# Mutating a helical minibinder against NuoE

The target was NADH-quinone oxidoreductase subunit NuoE: MTNVSEIRKKTKLIVKKYSGDKSALIAVLQDIQEAFNYLPKDALATAAKALGIPVSRVYEVATFYTAFSLKPRGEHVVKICMGTACHVRGAAAIQDKMERTLCIKPGETTPDRKFSLETVNCVGACALGPVVVINTEYHGQMTMAKVDKIIGKLKEGGAQS

The starting design was a 63-residue minibinder: GPDREEIREIMDRILERAQYGKKEESLKKFKKFKKRMKKSKDYKKFEEEMKEIMFALEARVAR

The two are predicted to dock like this:
């Protein structure tokens, strides 16, 4: 669990990286989310102060784009591509399988905070559909068996080493 | 032209791709989109958002 002092320190460094440029708001939010896996309230307040903009403007931007999350997310963020090409190739069945396997719906996080499930629009790899992205790793040509294999491996990740 | 919701979805999709791995492709795609939008009457409605998105995409490519 990251404390408030660490959140503020990292956020100030992120804003300083962009020289406090107000045009960097989205870049700052992306870096915050990479650092903390979501947008903590204290990070957003710190960013607003450091950039010299109203906190209401920060929240307006943070809530406008679905790429940002104001809620903590799991260690493994599972994104199912639901773009038209992936949908035609069976993304809905992959979504059903993920929901059953993880026991959560899109927008939710498992109780152990290991997995979050989301749906996303086109990820630019529709020819490889159905596509699932886990954090930054693309998994194409998804099948029911691949869901079990990938999720099983990730559940064992900390024990495998 | 496209309505406000459609434009937001396009910009959001480009941001998601750039954040999760396709940063150079996303920058190229956004430059094409921005060029087309500059010819549209809707450009003024989204000018600030497009500036912020361009900044973020360029910053990610420079990494």
């Amino acid at each position: 669990m990251t404390n408030v002092s660490e959140i503020r320190k990292k956020t100030k460094l992120i804003v300083k990286k962009y020289s406090g440029d107000k045009s960097a708001l989205i870049a700052v939010l992306q870096d915050i989310q990479e650092a903390f896996n979501y947008l903590p309230k204290d990070a957003l307040a710190t960013a607003a102060k450091a950039l010299g903009i109203p906190v209401s403007r920060v929240y307006e931007v943070a809530t406008f784009y679905t790429a940002f999350s104001l809620k903590p997310r799991g260690e493994h963020v599972v994104k199912i591509c639901m773009g038209t090409a992936c949908h035609v190739r069976g993304a809905a069945a992959i979504q059903d399988k993920m929901e059953r396997t993880l026991c959560i719906k899109p927008g939710e996080t498992t109780p152990d905070r290991k997995f979050s499930l989301e749906t996303v629009n086109c990820v630019g790899a529709c020819a490889l559909g159905p596509v699932v992205v886990i954090n930054t790793e693309y998994h194409g040509q998804m099948t029911m068996a691949k869901v079990d294999k990938i999720i099983g491996k990730l559940k064992e990740g900390g024990a495998q080493s | 032209g496209p309505d406000r919701e459609e434009i937001r979805e396009i910009m959001d999709r480009i941001l998601e791709r750039a954040q999760y791995g396709k940063k150079e492709e996303s920058l190229k795609k956004f430059k094409k989109f921005k060029k087309r939008m500059k010819k549209s009457k809707d450009y003024k409605k989204f000018e600030e958002e497009m500036k912020e998105i361009m900044f973020a995409l360029e910053a990610r490519v420079a990494r």

The binder met the target with its first and third helices. Helix 1 lay along the target's F64, Y65 and T66 and reached toward V120 and K79. Helix 3 covered a patch formed by target Y18, S23, A24, I26 and A27, with charged neighbours on either side: R57 at one end, D31 and E34 at the other.

Every structure and every effect on binding described here was computed by a structure prediction model, not measured. Each trial was compared with the baseline, the best design up to that point.

## Trial 1: A56V and A59Y

In helix 3, binder A56 rested on target I26 and A27, while A59 grazed target Y18. The way I see it, A56V with A59Y was a predicted loss for binding, and the baseline stayed. V56 kept the same partners and Y59 packed against Y18, but binder R60 switched its salt bridge from target E34 to D31, and binder R63 lost D31. The added bulk may have disturbed this end of the helix.

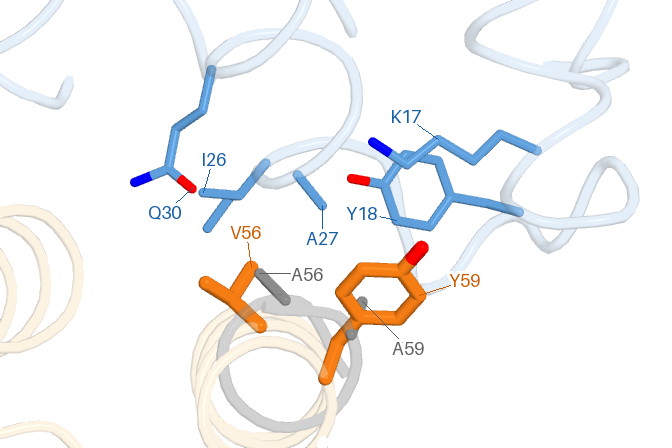
A56V and A59Y near target Y18, I26 and A27, with old side chains in gray, new ones in orange and target residues in blue. Dashes in these pictures mark polar contacts in a single prediction; the discussion ignores those that don't recur across predictions.

## Trial 2: Y20F and R60K

Binder Y20, in helix 1, lay against target K79, and R60, in helix 3, hydrogen-bonded to target Q30 and paired with E34. Versus the baseline, the Y20F/R60K variant was predicted to be the weaker binder, and it was dropped. F20 shifted to target V123, and K60 merely leaned on Q30. Binder E49 gained a salt bridge to target R57, but losing the tyrosine hydroxyl or the arginine's polar contacts may have outweighed it.

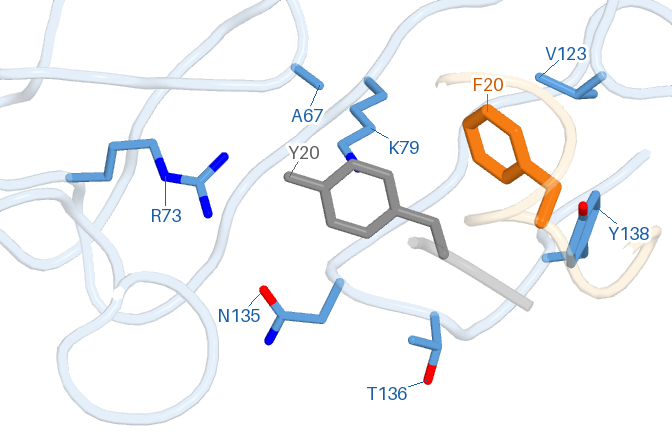
Y20F with target K79, V123 and Y138.

## Trial 3: Q19N and A56K

Binder Q19, in helix 1, brushed target Q30, Q33 and A67, and A56 sat on target I26 and A27. Against the target, the Q19N/A56K form was predicted to perform far worse than the baseline. The model could not place it reliably. I suspect the lysine, a long charged chain in a snug, greasy spot, though it was not tested alone.

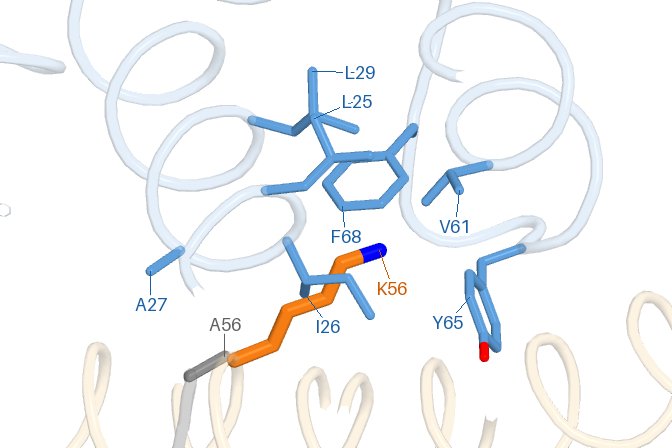
A56K laid onto the earlier design's pose, by target I26, A27 and Y65.

## Trial 4: R13Q, S40N and R60W

Binder R13, in helix 1, just reached target N121, the loop residue S40 had no lasting contact, and R60 engaged target Q30 and E34. Once R13Q, S40N and R60W were introduced, predicted binding became neither tighter nor weaker, so the baseline stood. Q13 and N40 held no target partner, W60 lay on Q30, and binder E16 and Q19 settled onto target T66 and A67. The R60 salt bridge therefore looked dispensable, at least with new packing to offset it.

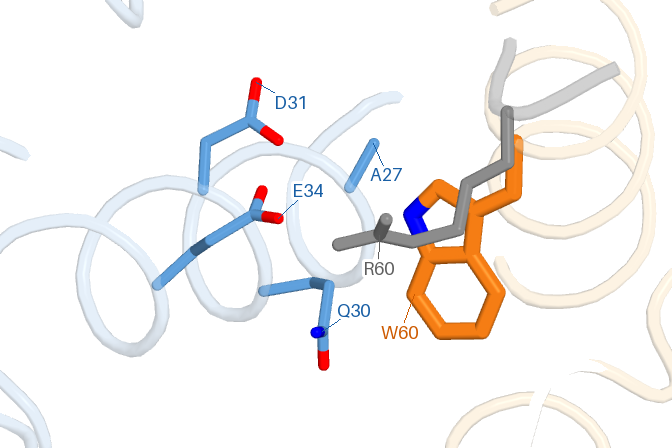
R60W beside target Q30, D31 and E34.

## Trial 5: K22M and A59M

Binder K22, in the loop after helix 1, skimmed target V123 and Y138, and A59 skimmed target Y18. I read K22M with A59M as a large predicted loss for binding. No dependable pose emerged. Such light original contacts explain little, although a methionine at 59 may have lacked room.

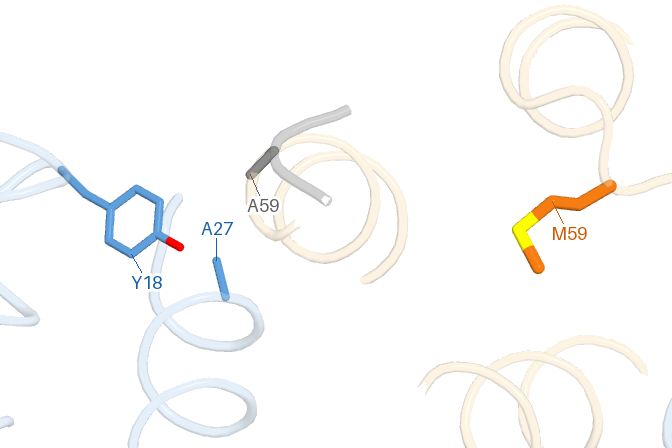
A59M laid onto the earlier design's pose, near target Y18 and A27.

## Trial 6: R4E, D12E and R17A

All three positions lay in helix 1. Binder R4 had no steady partner, D12 packed on target Y65 and T66 and hydrogen-bonded to the side chain and backbone of T66, and R17 grazed target C122, V123 and G124. The R4E/D12E/R17A variant was predicted to bind more weakly than the baseline and was set aside. E12 kept the aspartate's contacts, E4 stayed free and A17 remained marginal, so the contacts did not explain the decline.

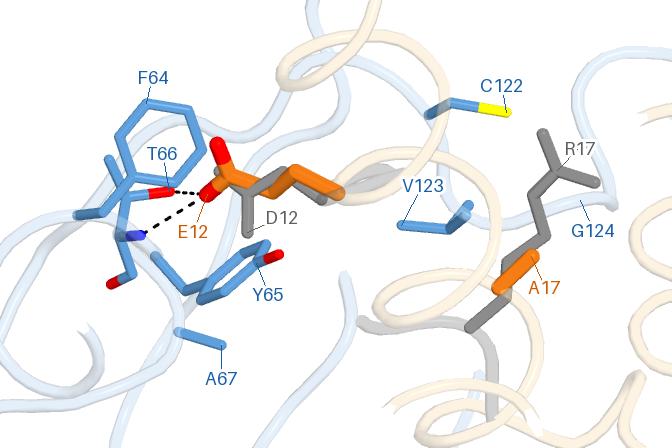
D12E and R17A near target Y65, T66 and V123.

## Trial 7: K51E and A59L

In helix 3, binder K51 lightly touched target S23, as A59 did target Y18. The K51E/A59L form performed far worse than the baseline in the prediction, and its placement was uncertain. Every larger residue tried at 59 had now come in a losing variant. That suggested a preference for alanine, but each had a companion mutation, here a charge reversal.

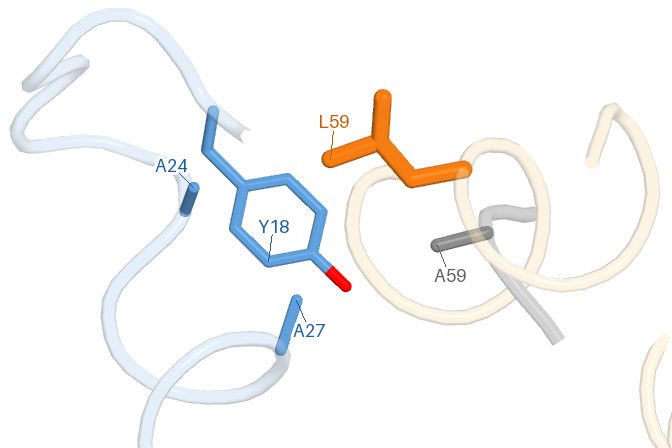
A59L with target Y18, A24 and A27.

## Trial 8: D12N, Y20Q and S26A

Binder D12 held target Y65 and T66, Y20 lay on target K79, and binder S26, in helix 2, had no stable contact. With D12N, Y20Q and S26A in place, modelled binding was essentially unchanged, and they were not kept. N12 preserved the hydrogen bonds to T66, Q20 only brushed K79 and its neighbours, A26 stayed uninvolved, and binder Q19 packed on target A67. Position 12 apparently needed a short hydrogen-bonding group more than a negative charge.

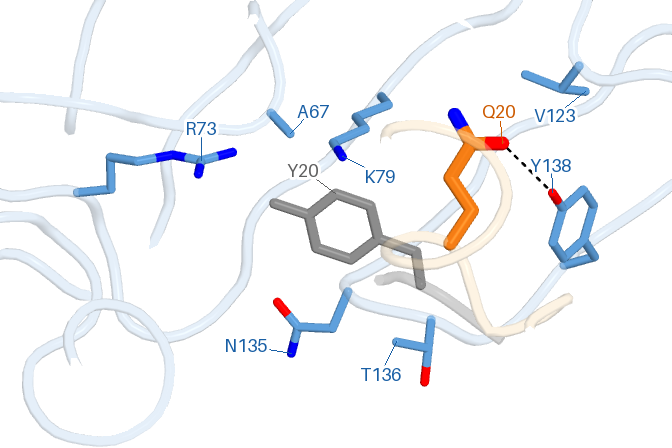
Y20Q near target K79, V123, T136 and Y138.

## Trial 9: D12H, R17V and I53W

Binder D12 was bonded to target T66, R17 lay at the edge of the target's C122–G124 loop, and I53, in helix 3, packed on target I26 and Y65. To my eye, D12H, R17V and I53W amounted to a heavy predicted loss for binding. The model found no convincing arrangement. Rings at 12 and 53 could both have crowded Y65, and valine is a poor helix former.

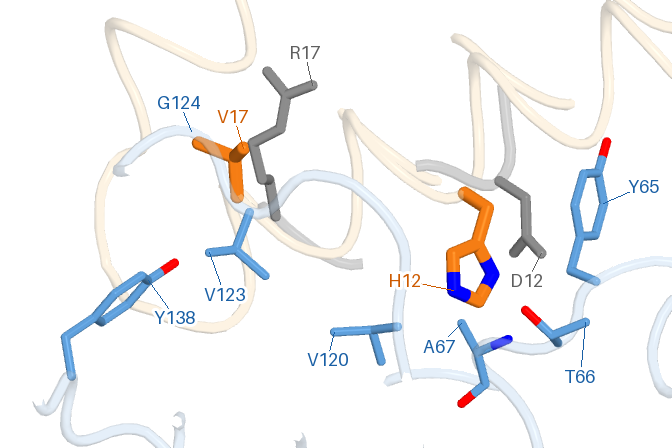
D12H and R17V laid onto the earlier design's pose, near target Y65, T66 and V123.

## Trial 10: R17M, Q19L and Y20Q

Binder R17 and Q19 made only glancing contacts, around target V123 and A67 respectively, while Y20 rested on target K79. Versus the baseline, the R17M/Q19L/Y20Q variant was expected to be an equally good binder, and it did not take over. M17 held no partner, L19 packed on target Q30, A67 and F68, and Q20 moved to target T136. Binder R60 also paired with target D31. The gains and losses may simply have cancelled.

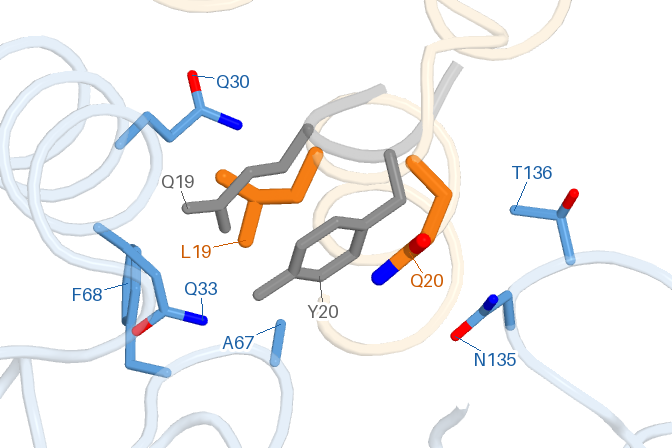
Q19L and Y20Q near target Q30, A67, F68 and T136, with the old binder laid onto the new pose.

## Trial 11: Y20T, K51T and R63H

Binder Y20 contacted target K79, and K51 grazed target S23. The terminal R63 hydrogen-bonded to target Y18 and formed salt bridges with D31 and E34, though it sat near the like-charged target K17. The Y20T/K51T/R63H form was computed to perform worse than the baseline. Its pose was unreliable, but a shorter, mostly neutral histidine would be a poor substitute in those salt bridges.

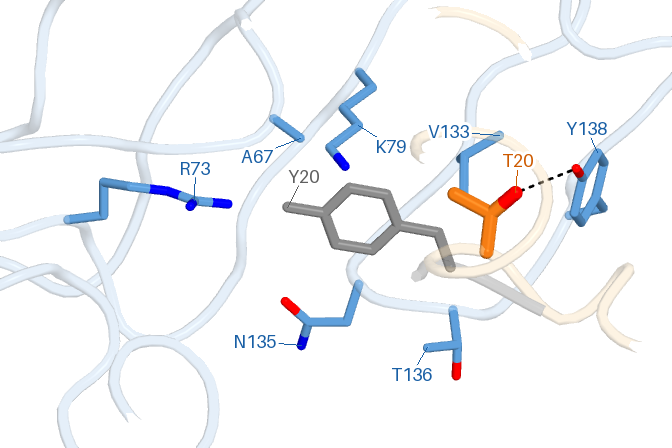
Y20T near target K79, V133 and Y138.

## Trial 12: Y20Q, K22L and R63H

Binder Y20 lay on target K79, K22 skimmed target V123 and Y138, and R63 paired with target D31 and E34. Once Y20Q, K22L and R63H went in, the design was predicted to become a much weaker binder, with no trustworthy pose. Y20Q had appeared in neutral variants, so suspicion fell on K22L and R63H, each of which removed a positive charge.

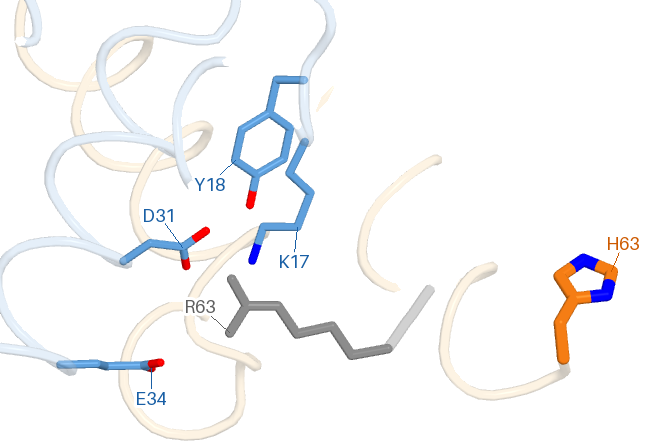
R63H laid onto the earlier design's pose, among target K17, Y18, D31 and E34.

## Trial 13: E52N and I53L

In helix 3, binder E52 packed on target I26 and formed a salt bridge with target R57, while I53 touched target I26 and Y65. The way I see it, E52N with I53L was a large predicted gain for binding, and this became the baseline.

N52 packed on target S23 and I26, and L53 on I26 alone. Binder E48 now paired with R57, and binder L15 reached target F68. A shorter, neutral residue at 52 and a differently branched one at 53 may have let both helices seat better around I26, without leaving R57 unpaired. Neither mutation can be credited separately.

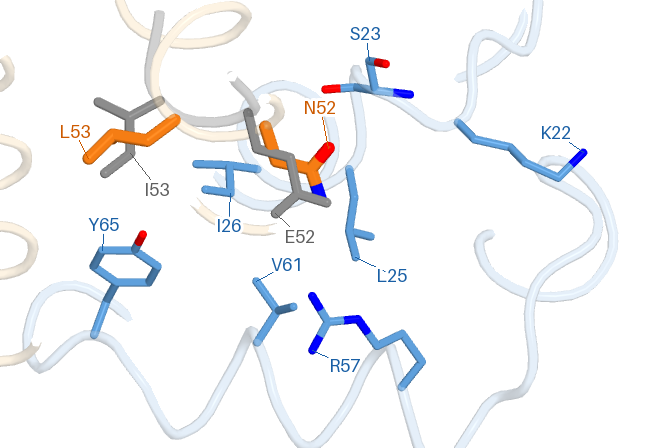
E52N and I53L by target S23, I26, R57 and Y65.

## Trial 14: M11Q and D12M

In helix 1, binder M11 brushed target F64 and Y65, and D12 hydrogen-bonded to target T66. Next to the new baseline, the M11Q/D12M variant was modelled as a far weaker binder. It could not be positioned with any certainty. Methionine cannot reproduce the aspartate's hydrogen bonds, a plausible cause, though M11Q may have contributed.

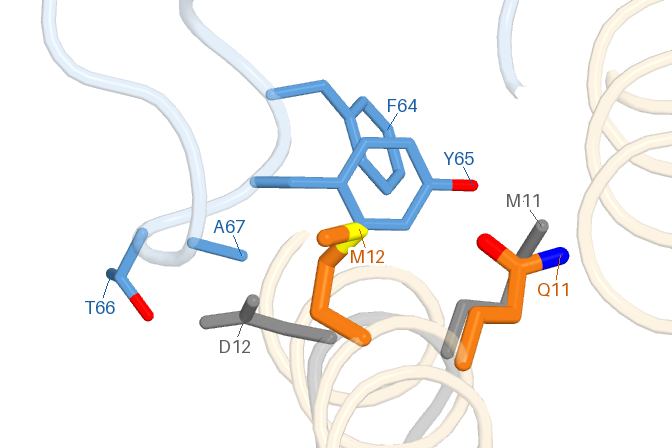
M11Q and D12M laid onto the earlier design's pose, near target F64, Y65 and T66.

## Trial 15: E16M, Y20I and K51R

In this baseline, binder E16 only grazed target T66, V120 and N121. Y20 packed on target K79 and V123, hydrogen-bonded to K79 and made a backbone hydrogen bond with target Y138, while K51 rested on target S23. The E16M/Y20I/K51R form was predicted to perform better than the baseline, and all three mutations were carried forward.

M16 packed on target A67, K79 and V120, and I20 on K79, V133 and Y138, keeping the backbone bond. R51 hardly reached S23. Binder L15 and Q19 also engaged target A67, and binder R17 packed on V123. Nonpolar side chains probably suited the valines and the aliphatic stem of K79, although no mutation was isolated.

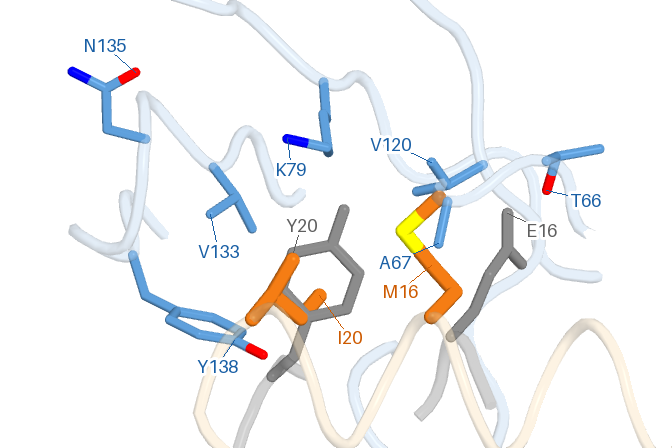
E16M and Y20I against target A67, K79, V120, V133 and Y138.

## Trial 16: R8K, L15V and Q19R

Along helix 1, binder R8 lay on target F64, L15 nestled among target I26, Y65, A67 and F68, and Q19 hydrogen-bonded to the A67 backbone. Once R8K, L15V and Q19R were introduced, predicted binding became much weaker, and the baseline stayed. K8 still touched F64, but V15 retained only Y65, R19 sat near target R73, and binder R17 let go of target V123. An underfilled hollow and charge repulsion were both likely costs.

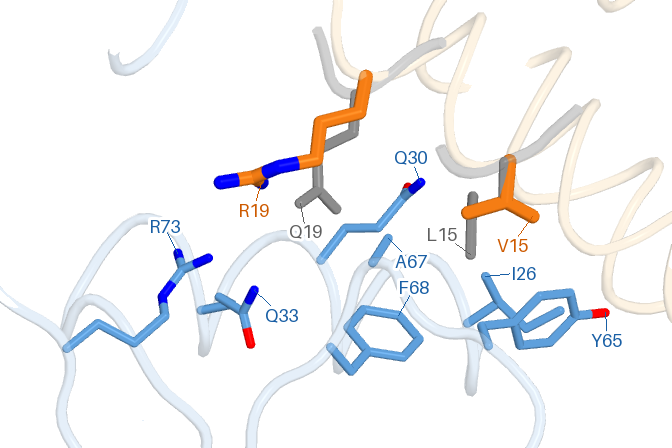
L15V and Q19R near target I26, Y65, A67, F68 and R73.

## Trial 17: R13K, F55E and R63L

Binder R13 packed on target V123, F55 in helix 3 covered target Y18, S23, A24 and A27, and R63 paired with target D31 and E34. I took R13K, F55E and R63L to be a severe predicted loss for binding. No reliable complex resulted. A carboxylate would suit the largely nonpolar F55 site poorly, and leucine cannot form salt bridges.

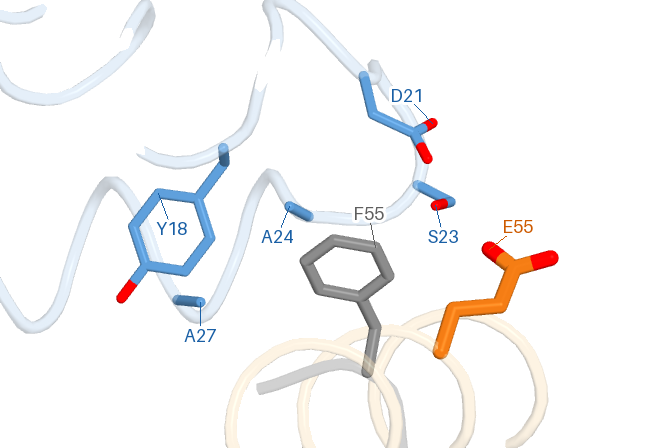
F55E with target Y18, D21, S23, A24 and A27.

## Trial 18: Q19H, E48A and L53N

Binder Q19 was bonded to the backbone of target A67, E48 paired with target R57, and L53 packed on target I26. Versus the baseline, the Q19H/E48A/L53N variant was predicted to bind far more weakly. H19 and A48 had no lasting partners, and N53 traded the I26 packing for a hydrogen bond to target Y65. Binder L15 lost target A67 and F68, and M16 lost K79, suggesting that helix 1 had loosened too.

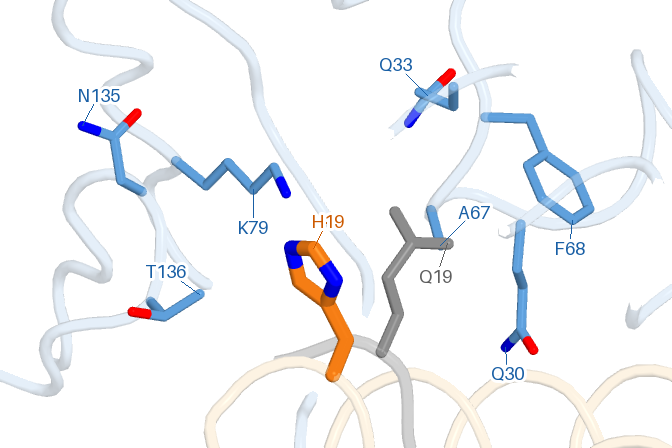
Q19H near target Q30, A67 and F68.

## Trial 19: D12E, R13Q and I20V

Binder D12 held target Y65 and T66, R13 lay on target V123, and I20 packed on target K79, V133 and Y138. Against the target, the D12E/R13Q/I20V form was expected to perform far worse than the baseline.

E12 added a hydrogen bond to the backbone of target A67, Q13 moved to target C122 and G124, and V20 touched only target T136 and Y138. Binder F55 gained target D21, but L15, M16 and Q19 all lost A67. The longer glutamate may have displaced helix 1, or valine may have been too small to reach V133.

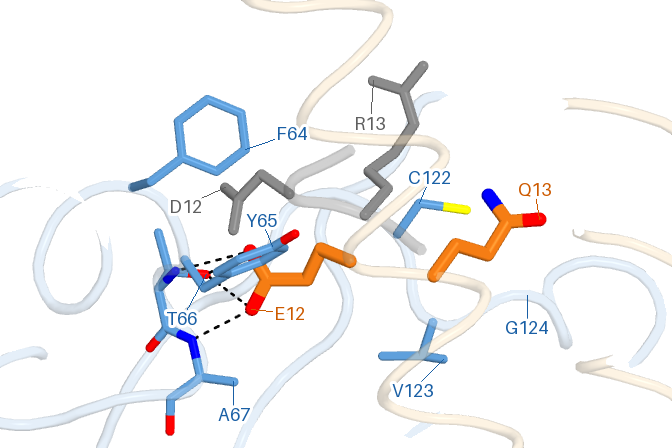
D12E and R13Q near target T66, A67, C122 and G124.

## What the target wants from a binder

The best design came from trial 15 and carried E16M, Y20I, K51R, E52N and I53L. It was predicted to bind far better than the start, with a confidently modelled interface.

Its sequence was: GPDREEIREIMDRILMRAQIGKKEESLKKFKKFKKRMKKSKDYKKFEEEMRNLMFALEARVAR

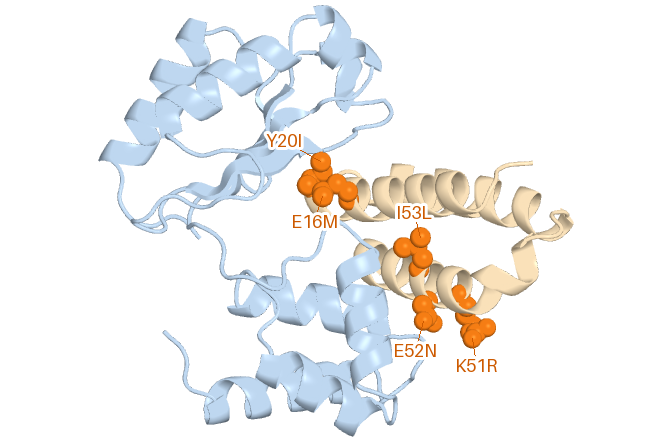
The final complex, with the target in pale blue, the binder in pale orange and side chains that differ from the start as orange spheres.

On binder helix 1, the predictions favored a short hydrogen-bonding residue at 12, aspartate or asparagine, facing target T66. They favored leucine at 15 in the hollow between target I26 and F68, and methionine at 16 with isoleucine at 20 against target K79, V120, V133 and Y138.

On helix 3, they favored asparagine at 52 with leucine at 53 over target I26, phenylalanine at 55 by target Y18, and alanines at 56 and 59. At the edges, the preferred design paired binder E48 and E49 with target R57, and R63 with target D31 and E34. R60 seemed more negotiable.

The predictions argued against longer or bulkier residues at 12, 56 and 59, valine at 15 or 20, charge at 55 or 56, arginine at 19 near target R73, and removing the positive charge at 22 or 63. Since mutations always came in groups, each of these preferences remains an inference.